Mutating a minibinder against a bacterial SGNH esterase

The site posed a mixed chemical problem: a strand whose backbone needed hydrogen-bond partners, nonpolar helical surfaces to cover, and charged residues around the rim. The target was an SGNH hydrolase-type esterase domain-containing protein, possibly just one domain of it. All structures and changes in binding were computed, and none was measured at the bench.

Target sequence: MVNAGSSGDTTAGGLRRLPAILRAHQEIDIFIVELGINDVFRGVDLEQIRENLQAIIDQTRARHPNVAVIVAGMQLPGYSSEDYVSAFGSMFASLAKKNRATSIPFFLEGVAGDPSLNQWDRVHPNAAGQRVLAENVWRVLEPILRKRFAAPNSPRPG

Starting binder, 65 residues: MSEELRRLKRIAAEHGVEVSDDGDTKVNGTKKPIVQFIHGDSNATPEEKLAFILTLNARIKEAEQ

A model of the two together, with the target as the first chain:
Amino acid sequence: MVNAGSSGDTTAGGLRRLPAILRAHQEIDIFIVELGINDVFRGVDLEQIRENLQAIIDQTRARHPNVAVIVAGMQLPGYSSEDYVSAFGSMFASLAKKNRATSIPFFLEGVAGDPSLNQWDRVHPNAAGQRVLAENVWRVLEPILRKRFAAPNSPRPG
Amino acid sequence: MSEELRRLKRIAAEHGVEVSDDGDTKVNGTKKPIVQFIHGDSNATPEEKLAFILTLNARIKEAEQ
Repeated sequence: MVNAGSSGDTTAGGLRRLPAILRAHQEIDIFIVELGINDVFRGVDLEQIRENLQAIIDQTRARHPNVAVIVAGMQLPGYSSEDYVSAFGSMFASLAKKNRATSIPFFLEGVAGDPSLNQWDRVHPNAAGQRVLAENVWRVLEPILRKRFAAPNSPRPG
Repeated sequence: MSEELRRLKRIAAEHGVEVSDDGDTKVNGTKKPIVQFIHGDSNATPEEKLAFILTLNARIKEAEQ
């Protein structure tokens, strides 16, 4: 069952709330983090974003040693620096690879830029857009879940 | 609390989902596997957040079959 969990609007905010989120269950099987875009809008540099996401992964695995981690890939709309946009977009896949975690390549795939899937502001997904986001997540989540259904999540102690 | 939010809380409760006044969702129960999301704030309405979580949970239930 999916817990839609507490929201954290920045990676620092998510990191501050993380201890309570991790203690809400004896064992979390899959942990999905989708943070970073609000950090950019608040002027947090990319190294700090990366460090906060690394800390989230590390603490999650320390509390739940058998957890599978999924990092949601985010994209910036085209603005100012091509190098910055590219570095931000690639950071999530690079972080997932470094930590032997999985990434969702593009969280907003099929939603970004479609007026029928966004609110009147054409930026925030509407209910139909949210269903597409759920399918983008499912595409990555499904194989991980099927592996866990087919095998015990962990051996019993002793 | 708006009448629309009250309606959405009732609908969510029928599916075992608790909706906060801010529209965040929490699935009641401990049936494994436990999938935990942490996400950035969004301008998503409670209805939009519920559409996401119900769609994903429906897919999980289908895969258990």

In the starting model, binder residues 34 to 38 ran along the target strand around I30 and I32, while the binder's second helix lay across the target from A127 to F149. Mutations always refer to the binder. Each design was built on and compared with the best so far, called the template.

The first design carried G40→L/I60→T. Predicted verdict: a greatly impaired binder, with no reliable pose. Binder G40 had made a backbone hydrogen bond with target E34, and I60 had rested against target W138 and L145. Leucine may have crowded the loop, or threonine may have covered too little of the helix; the pair could not be separated.

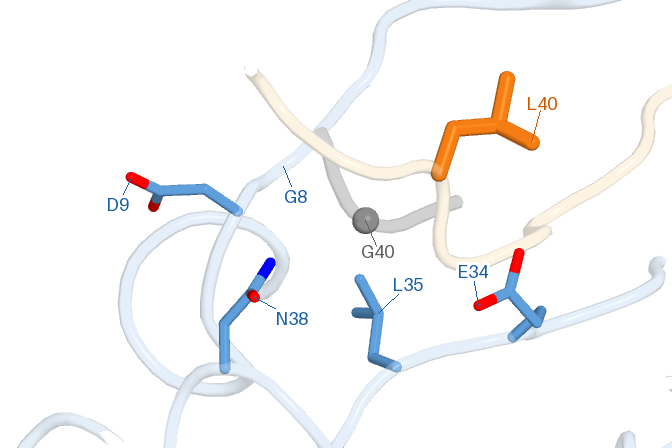
G40→L overlaid on the template's pose near target D9, E34 and L35, with the old side chain gray, the new one orange and target residues blue. Each close-up shows one of several predicted models, with close polar atoms joined by dashes; some don't hold up in repeat predictions, and the text doesn't count them.

The computed binding call for F52→T was a large loss. Binder F52 had nestled among target Q130, L133, A134 and V137, and with threonine the model found no dependable placement. A small, partly polar side chain probably could not fill this largely nonpolar patch.

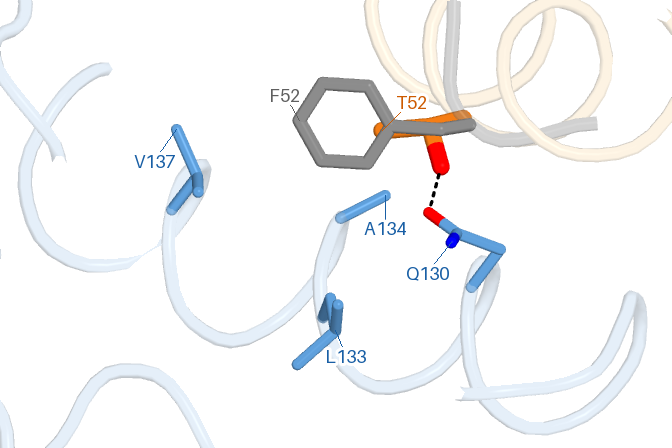
F52→T beside target Q130, L133, A134 and V137.

With the template as the baseline, Q36→F lowered predicted affinity. Binder Q36 had touched target I21, I28 and F31 and paired its backbone with target I30 and I32. The pose shifted, and F36 paired instead with target V2, A4 and G5, while binder P33 left target L145 and F149. The ring apparently did not suit the original strand pairing.

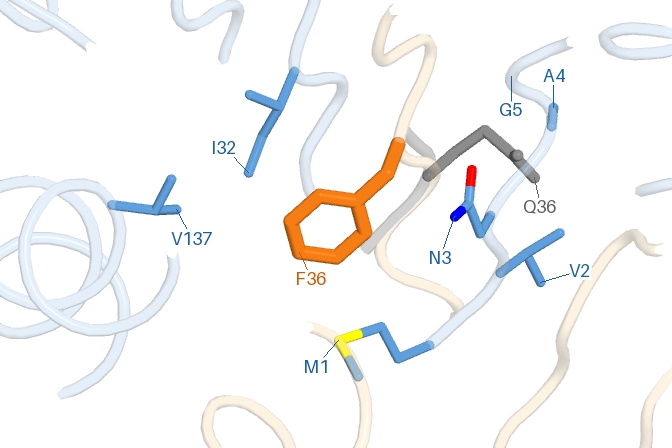
Q36→F with target M1, V2, A4, G5 and I32.

Between the template and G29→D/L56→D, the better predicted binder was the template, by far. The variant had no trustworthy pose. Binder G29 had made no stable contact, but L56 had lain against target V137, W138 and L141. Burying a carboxylate there would be costly, a likely explanation, although losing the loop glycine could also have mattered.

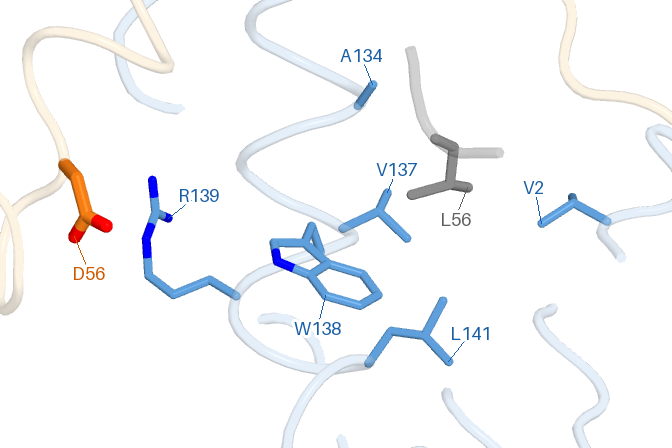
L56→D overlaid on the template's pose near target V137, W138 and L141.

Next came K26→Y/E64→L. Predicted verdict: an improved binder, which became the template. Binder position 26 had no lasting target contact before or after. L64 kept the glutamate's contact with target F149 and added L145, and binder I60 reached target L141. Leucine plausibly suited this greasy surface better than an acid, but neither mutation was tested alone.

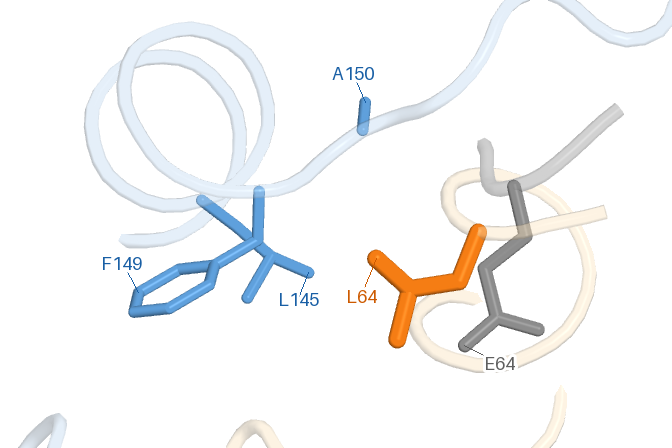
E64→L beside target L145, F149 and A150.

For F52→I, the predicted call was a large loss. Isoleucine still met target Q130, L133 and A134 but no longer V137, and salt bridges from the binder to target R17 and E27 disappeared. Hydrophobicity alone seemed insufficient, pointing to a need for the ring's reach and flat shape.

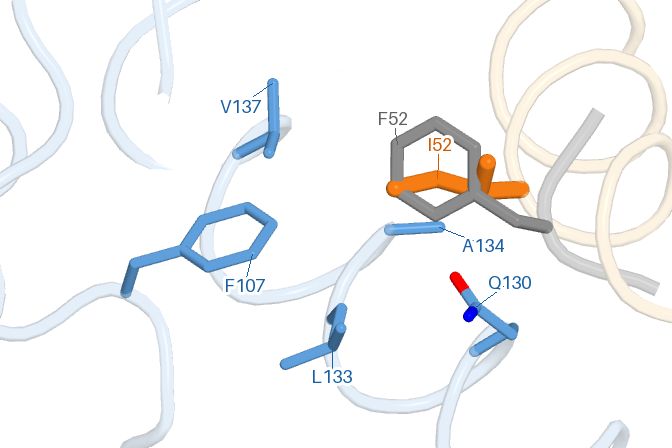
F52→I among target F107, Q130, L133, A134 and V137.

Relative to the template, L56→D/A63→K sharply lowered expected affinity and left no credible pose. Binder L56 had contacted target V137 and W138, and A63 had also sat on W138. Both mutations put charge against a nonpolar surface. Aspartate at 56 had now appeared in two large losses, though never by itself.

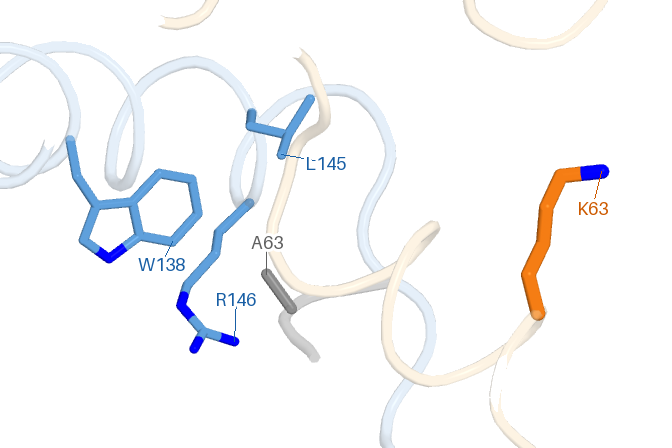
A63→K overlaid on the template's pose near target W138, L145 and R146.

Of the template and A51→S/F52→W, the template was predicted to bind far better. Binder A51 had leaned on target A127 and R131; serine kept A127 and hydrogen-bonded to R131. W52, despite its size, lost target V137. The larger ring may have fitted poorly, although the serine's share was unknown.

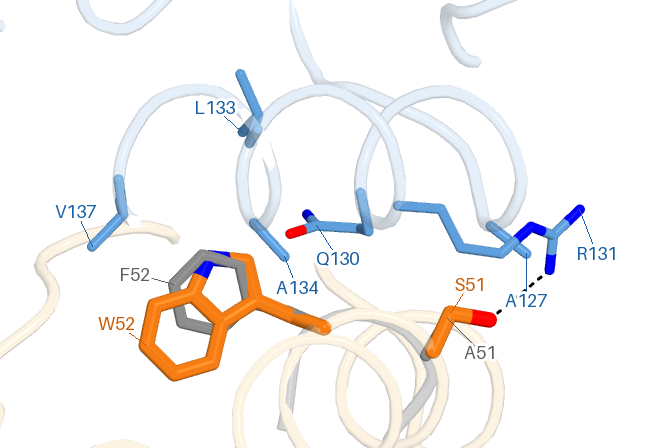
A51→S/F52→W with target A127, R131, L133, A134 and V137.

The following design carried G40→Q/F52→Y. Predicted verdict: a much weaker binder. Y52 retained the phenylalanine's contacts, but the pose moved, and Q40 exchanged glycine's backbone hydrogen bonds to target E34 and N38 for a glancing approach to target S6, S7 and G8. This suggested that the loop had little room for a side chain, without clearing the tyrosine's hydroxyl of blame.

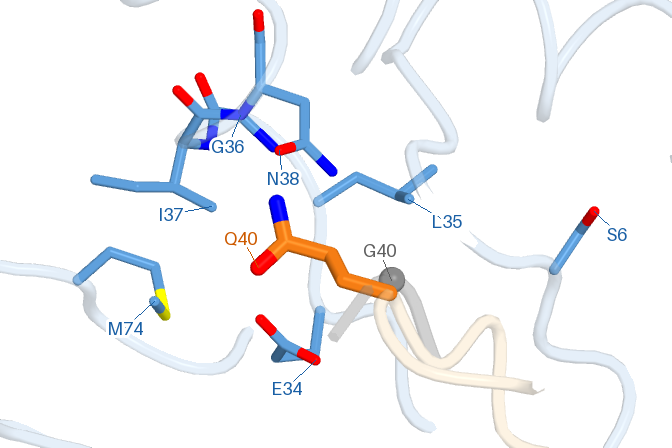
G40→Q near target S6, E34, L35 and N38.

The modelled binding call for D24→A was essentially no change, and the template was kept. Binder D24 had only grazed target S7, D9 and R17, and alanine just brushed R17. In this pose the acid seemed to contribute little.

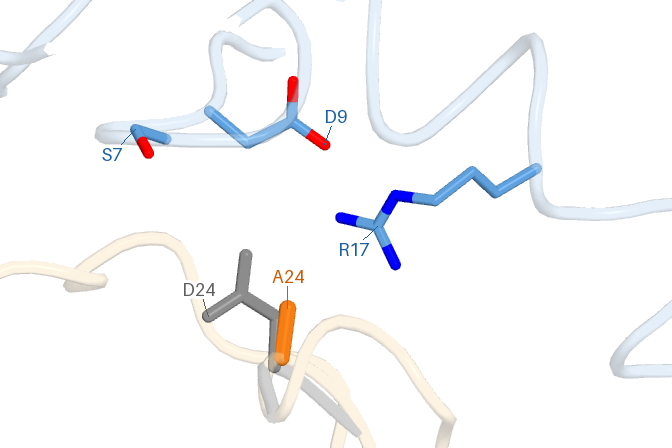
D24→A near target S7, D9 and R17.

Against the template's baseline, I38→L/S42→V reduced predicted affinity. L38 preserved isoleucine's backbone bonds to target I32 and E34 and its contacts with target F31 and L35, trading target I21 for G14 and I56. V42 settled against target D9, which serine had scarcely reached. These modest changes did not clearly explain the loss.

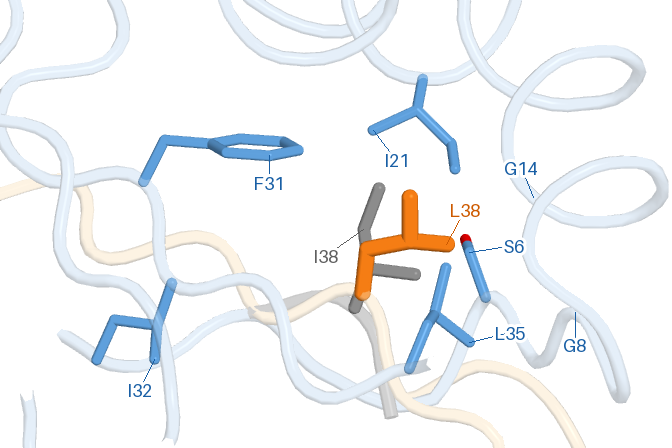
I38→L among target G14, I21, F31, I32 and L35.

Of the template and I38→N, the better predicted binder was the variant, and it was carried forward. Binder position 38 gave up its nonpolar contacts and backbone pairing for a hydrogen bond with the backbone of one partner involved, linking it to target R17. Binder T25 also bonded to R17, and P33 paired with target D29.

Subsequent models showed the strand displaced by one residue: binder V35 now paired with target I30 and I32, and F37 occupied isoleucine's former place by target I21, F31 and L35. The polar asparagine probably favored this register, letting an existing aromatic ring fill the pocket.

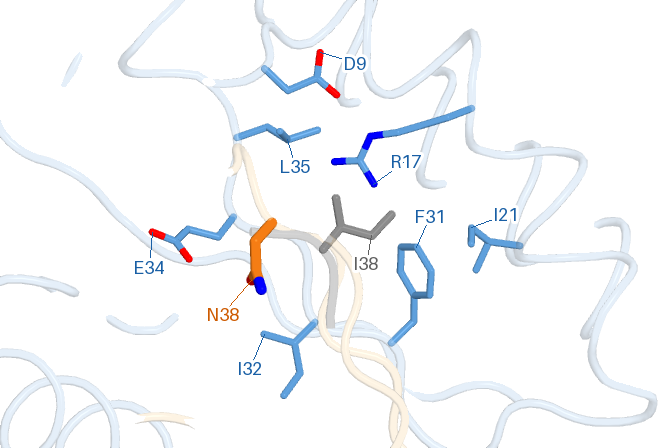
I38→N with target R17, I21, F31, E34 and L35.

Then came D24→A/N28→F. Predicted verdict: a stronger binder, adopted as the template. In the rearranged complex, binder D24 had touched target R17 and lain near the like charge of target D9; alanine barely reached R17. Position 28 had no persistent target contact either way, while binder Q36 gained a hydrogen bond to target E34. Relief of repulsion was plausible, but D24→A had been neutral on the earlier template, so F28 may have contributed.

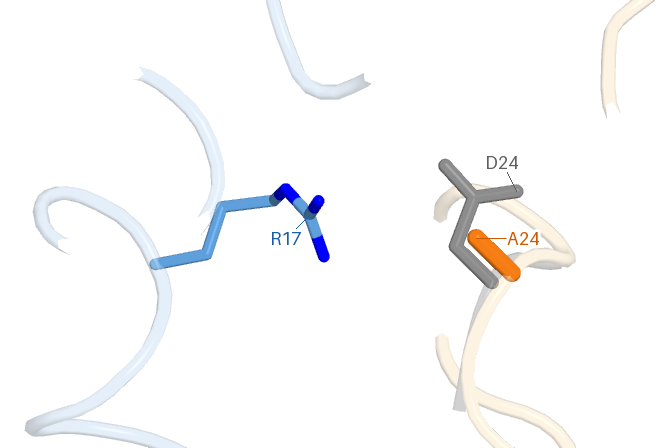
D24→A beside target R17.

The predicted call for S42→G/E48→Q was no real change, so the template stayed. Binder position 42 lost only fleeting contacts with target N3, A4 and D9. Q48 kept the glutamate's hydrogen bond to target Q119 and its contacts with N126 and A127, suggesting that this position did not need a charge.

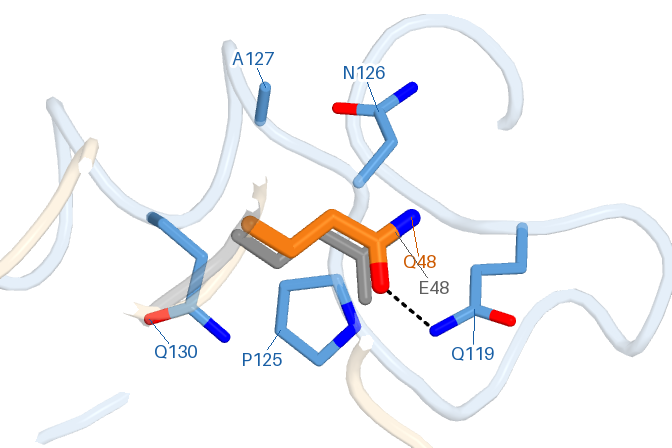
E48→Q near target Q119, N126 and A127.

Compared with the template, V35→Y/F37→H lowered computed affinity. Y35 maintained valine's backbone pairing and contact with target F31, but swapped target I28 for I21. H37 hydrogen-bonded to target R17 while losing phenylalanine's contacts with target G14, L18, I21 and F31 and its backbone bond to E34. Emptying that pocket was the likelier cause, though the tyrosine's effect was not isolated.

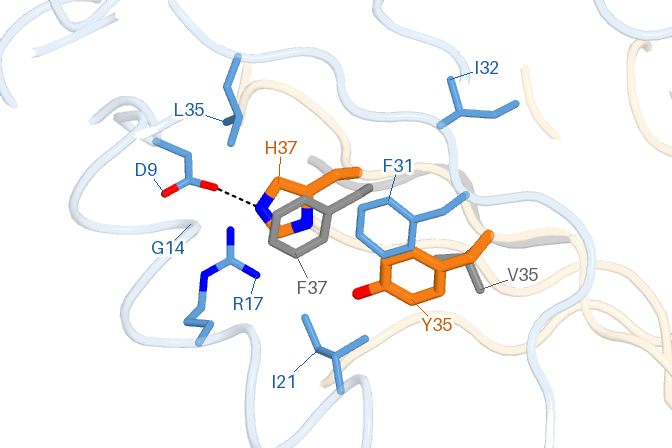
V35→Y/F37→H with target G14, R17, I21, F31 and L35.

Between the template and K32→Y, neither was clearly the better predicted binder, and the template remained. Binder K32 had formed salt bridges with target E27 and D29 but also sat near the positive target R148. Tyrosine lay against target D29, F149 and R156 and bonded to the backbone of P157, perhaps compensating for the lost ion pairs.

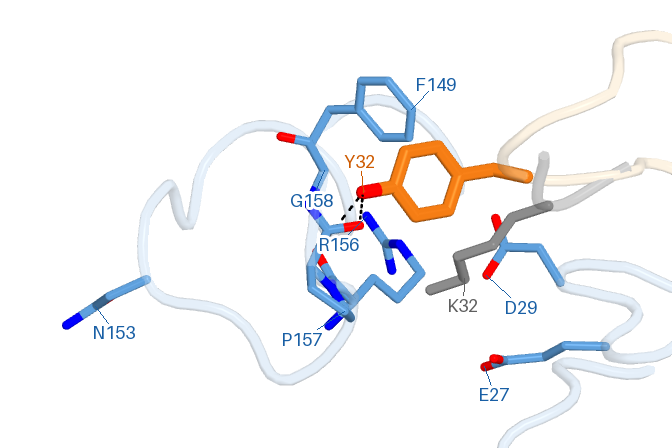
K32→Y near target E27, D29, F149, R156 and P157.

Another design carried K32→N. Predicted verdict: an equivalent binder, which was not adopted. Asparagine likewise gave up the salt bridges and simply touched target D29 and F149. Since a small neutral residue also served, the lysine's attractions were probably worth little overall, perhaps offset by solvent exposure and the nearby target R148.

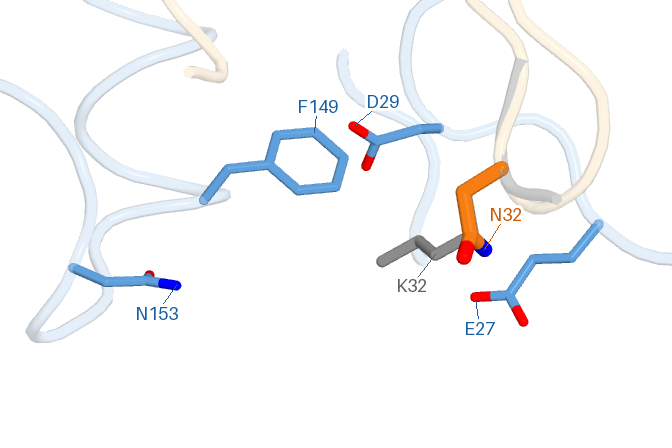
K32→N near target E27, D29 and F149.

The computed call for E18→R/I60→T was about even, leaving the template in place. Binder position 18 only skimmed target H25 with either charge. T60 kept target L145 but lost isoleucine's contacts with W138 and L141, while binder L56 picked up L141. This tolerance hinted that G40→L had driven the earlier loss with I60→T, although the templates differed.

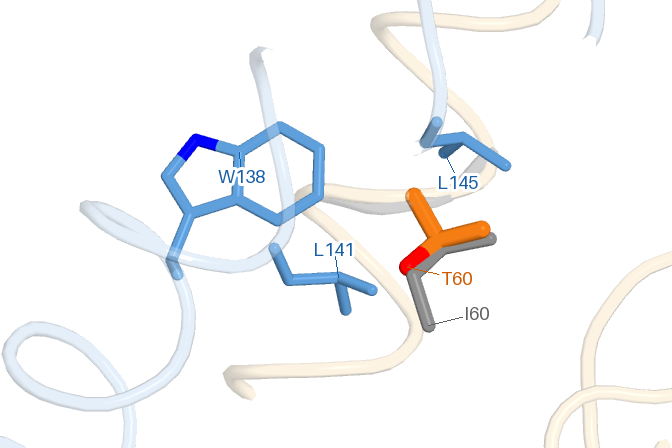
I60→T beside target W138, L141 and L145.

The best design overall combined D24→A/K26→Y/N28→F/I38→N/E64→L. It had a confidently modelled interface and was predicted to bind far better than the start.

Final binder: MSEELRRLKRIAAEHGVEVSDDGATYVFGTKKPIVQFNHGDSNATPEEKLAFILTLNARIKEALQ

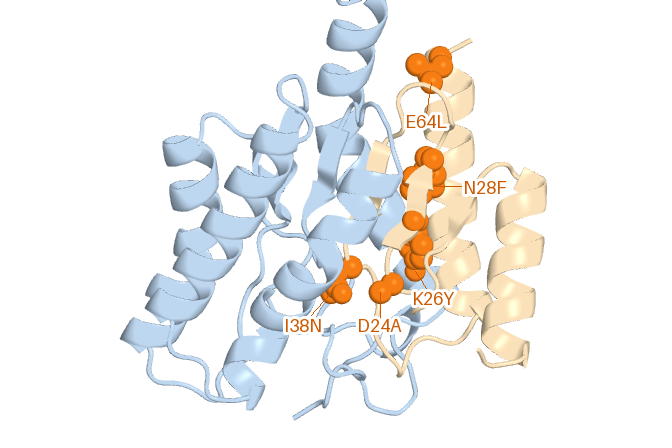
The whole final complex, with the target pale blue, the binder pale orange and the side chains that differ from the start as orange spheres.

The predictions favored a binder that paired its backbone with the target's strand and covered the nonpolar surfaces on either side. Binder V35 and F37 supplied the main pairing with target I30, I32 and E34. Position 37 appeared to need a nonpolar ring for the pocket around target L18, I21, F31 and L35, and position 38 did best as a polar asparagine near target R17. Glycine was the safest choice at 40, since both designs replacing it fared very badly, albeit with second mutations.

On the binder's helix, the predictions favored phenylalanine at 52, against target L133, A134 and V137, and no design with a substitute came close. Leucines at 56 and 64 and alanine at 63 suited the target surface from V137 and W138 to L145 and F149. Positions 32, 48 and 60 were more forgiving. The changes to avoid, on this computed evidence, were a smaller side chain at 52, phenylalanine at 36 in the original register and, less certainly, charge against target W138 or a polar ring at 37.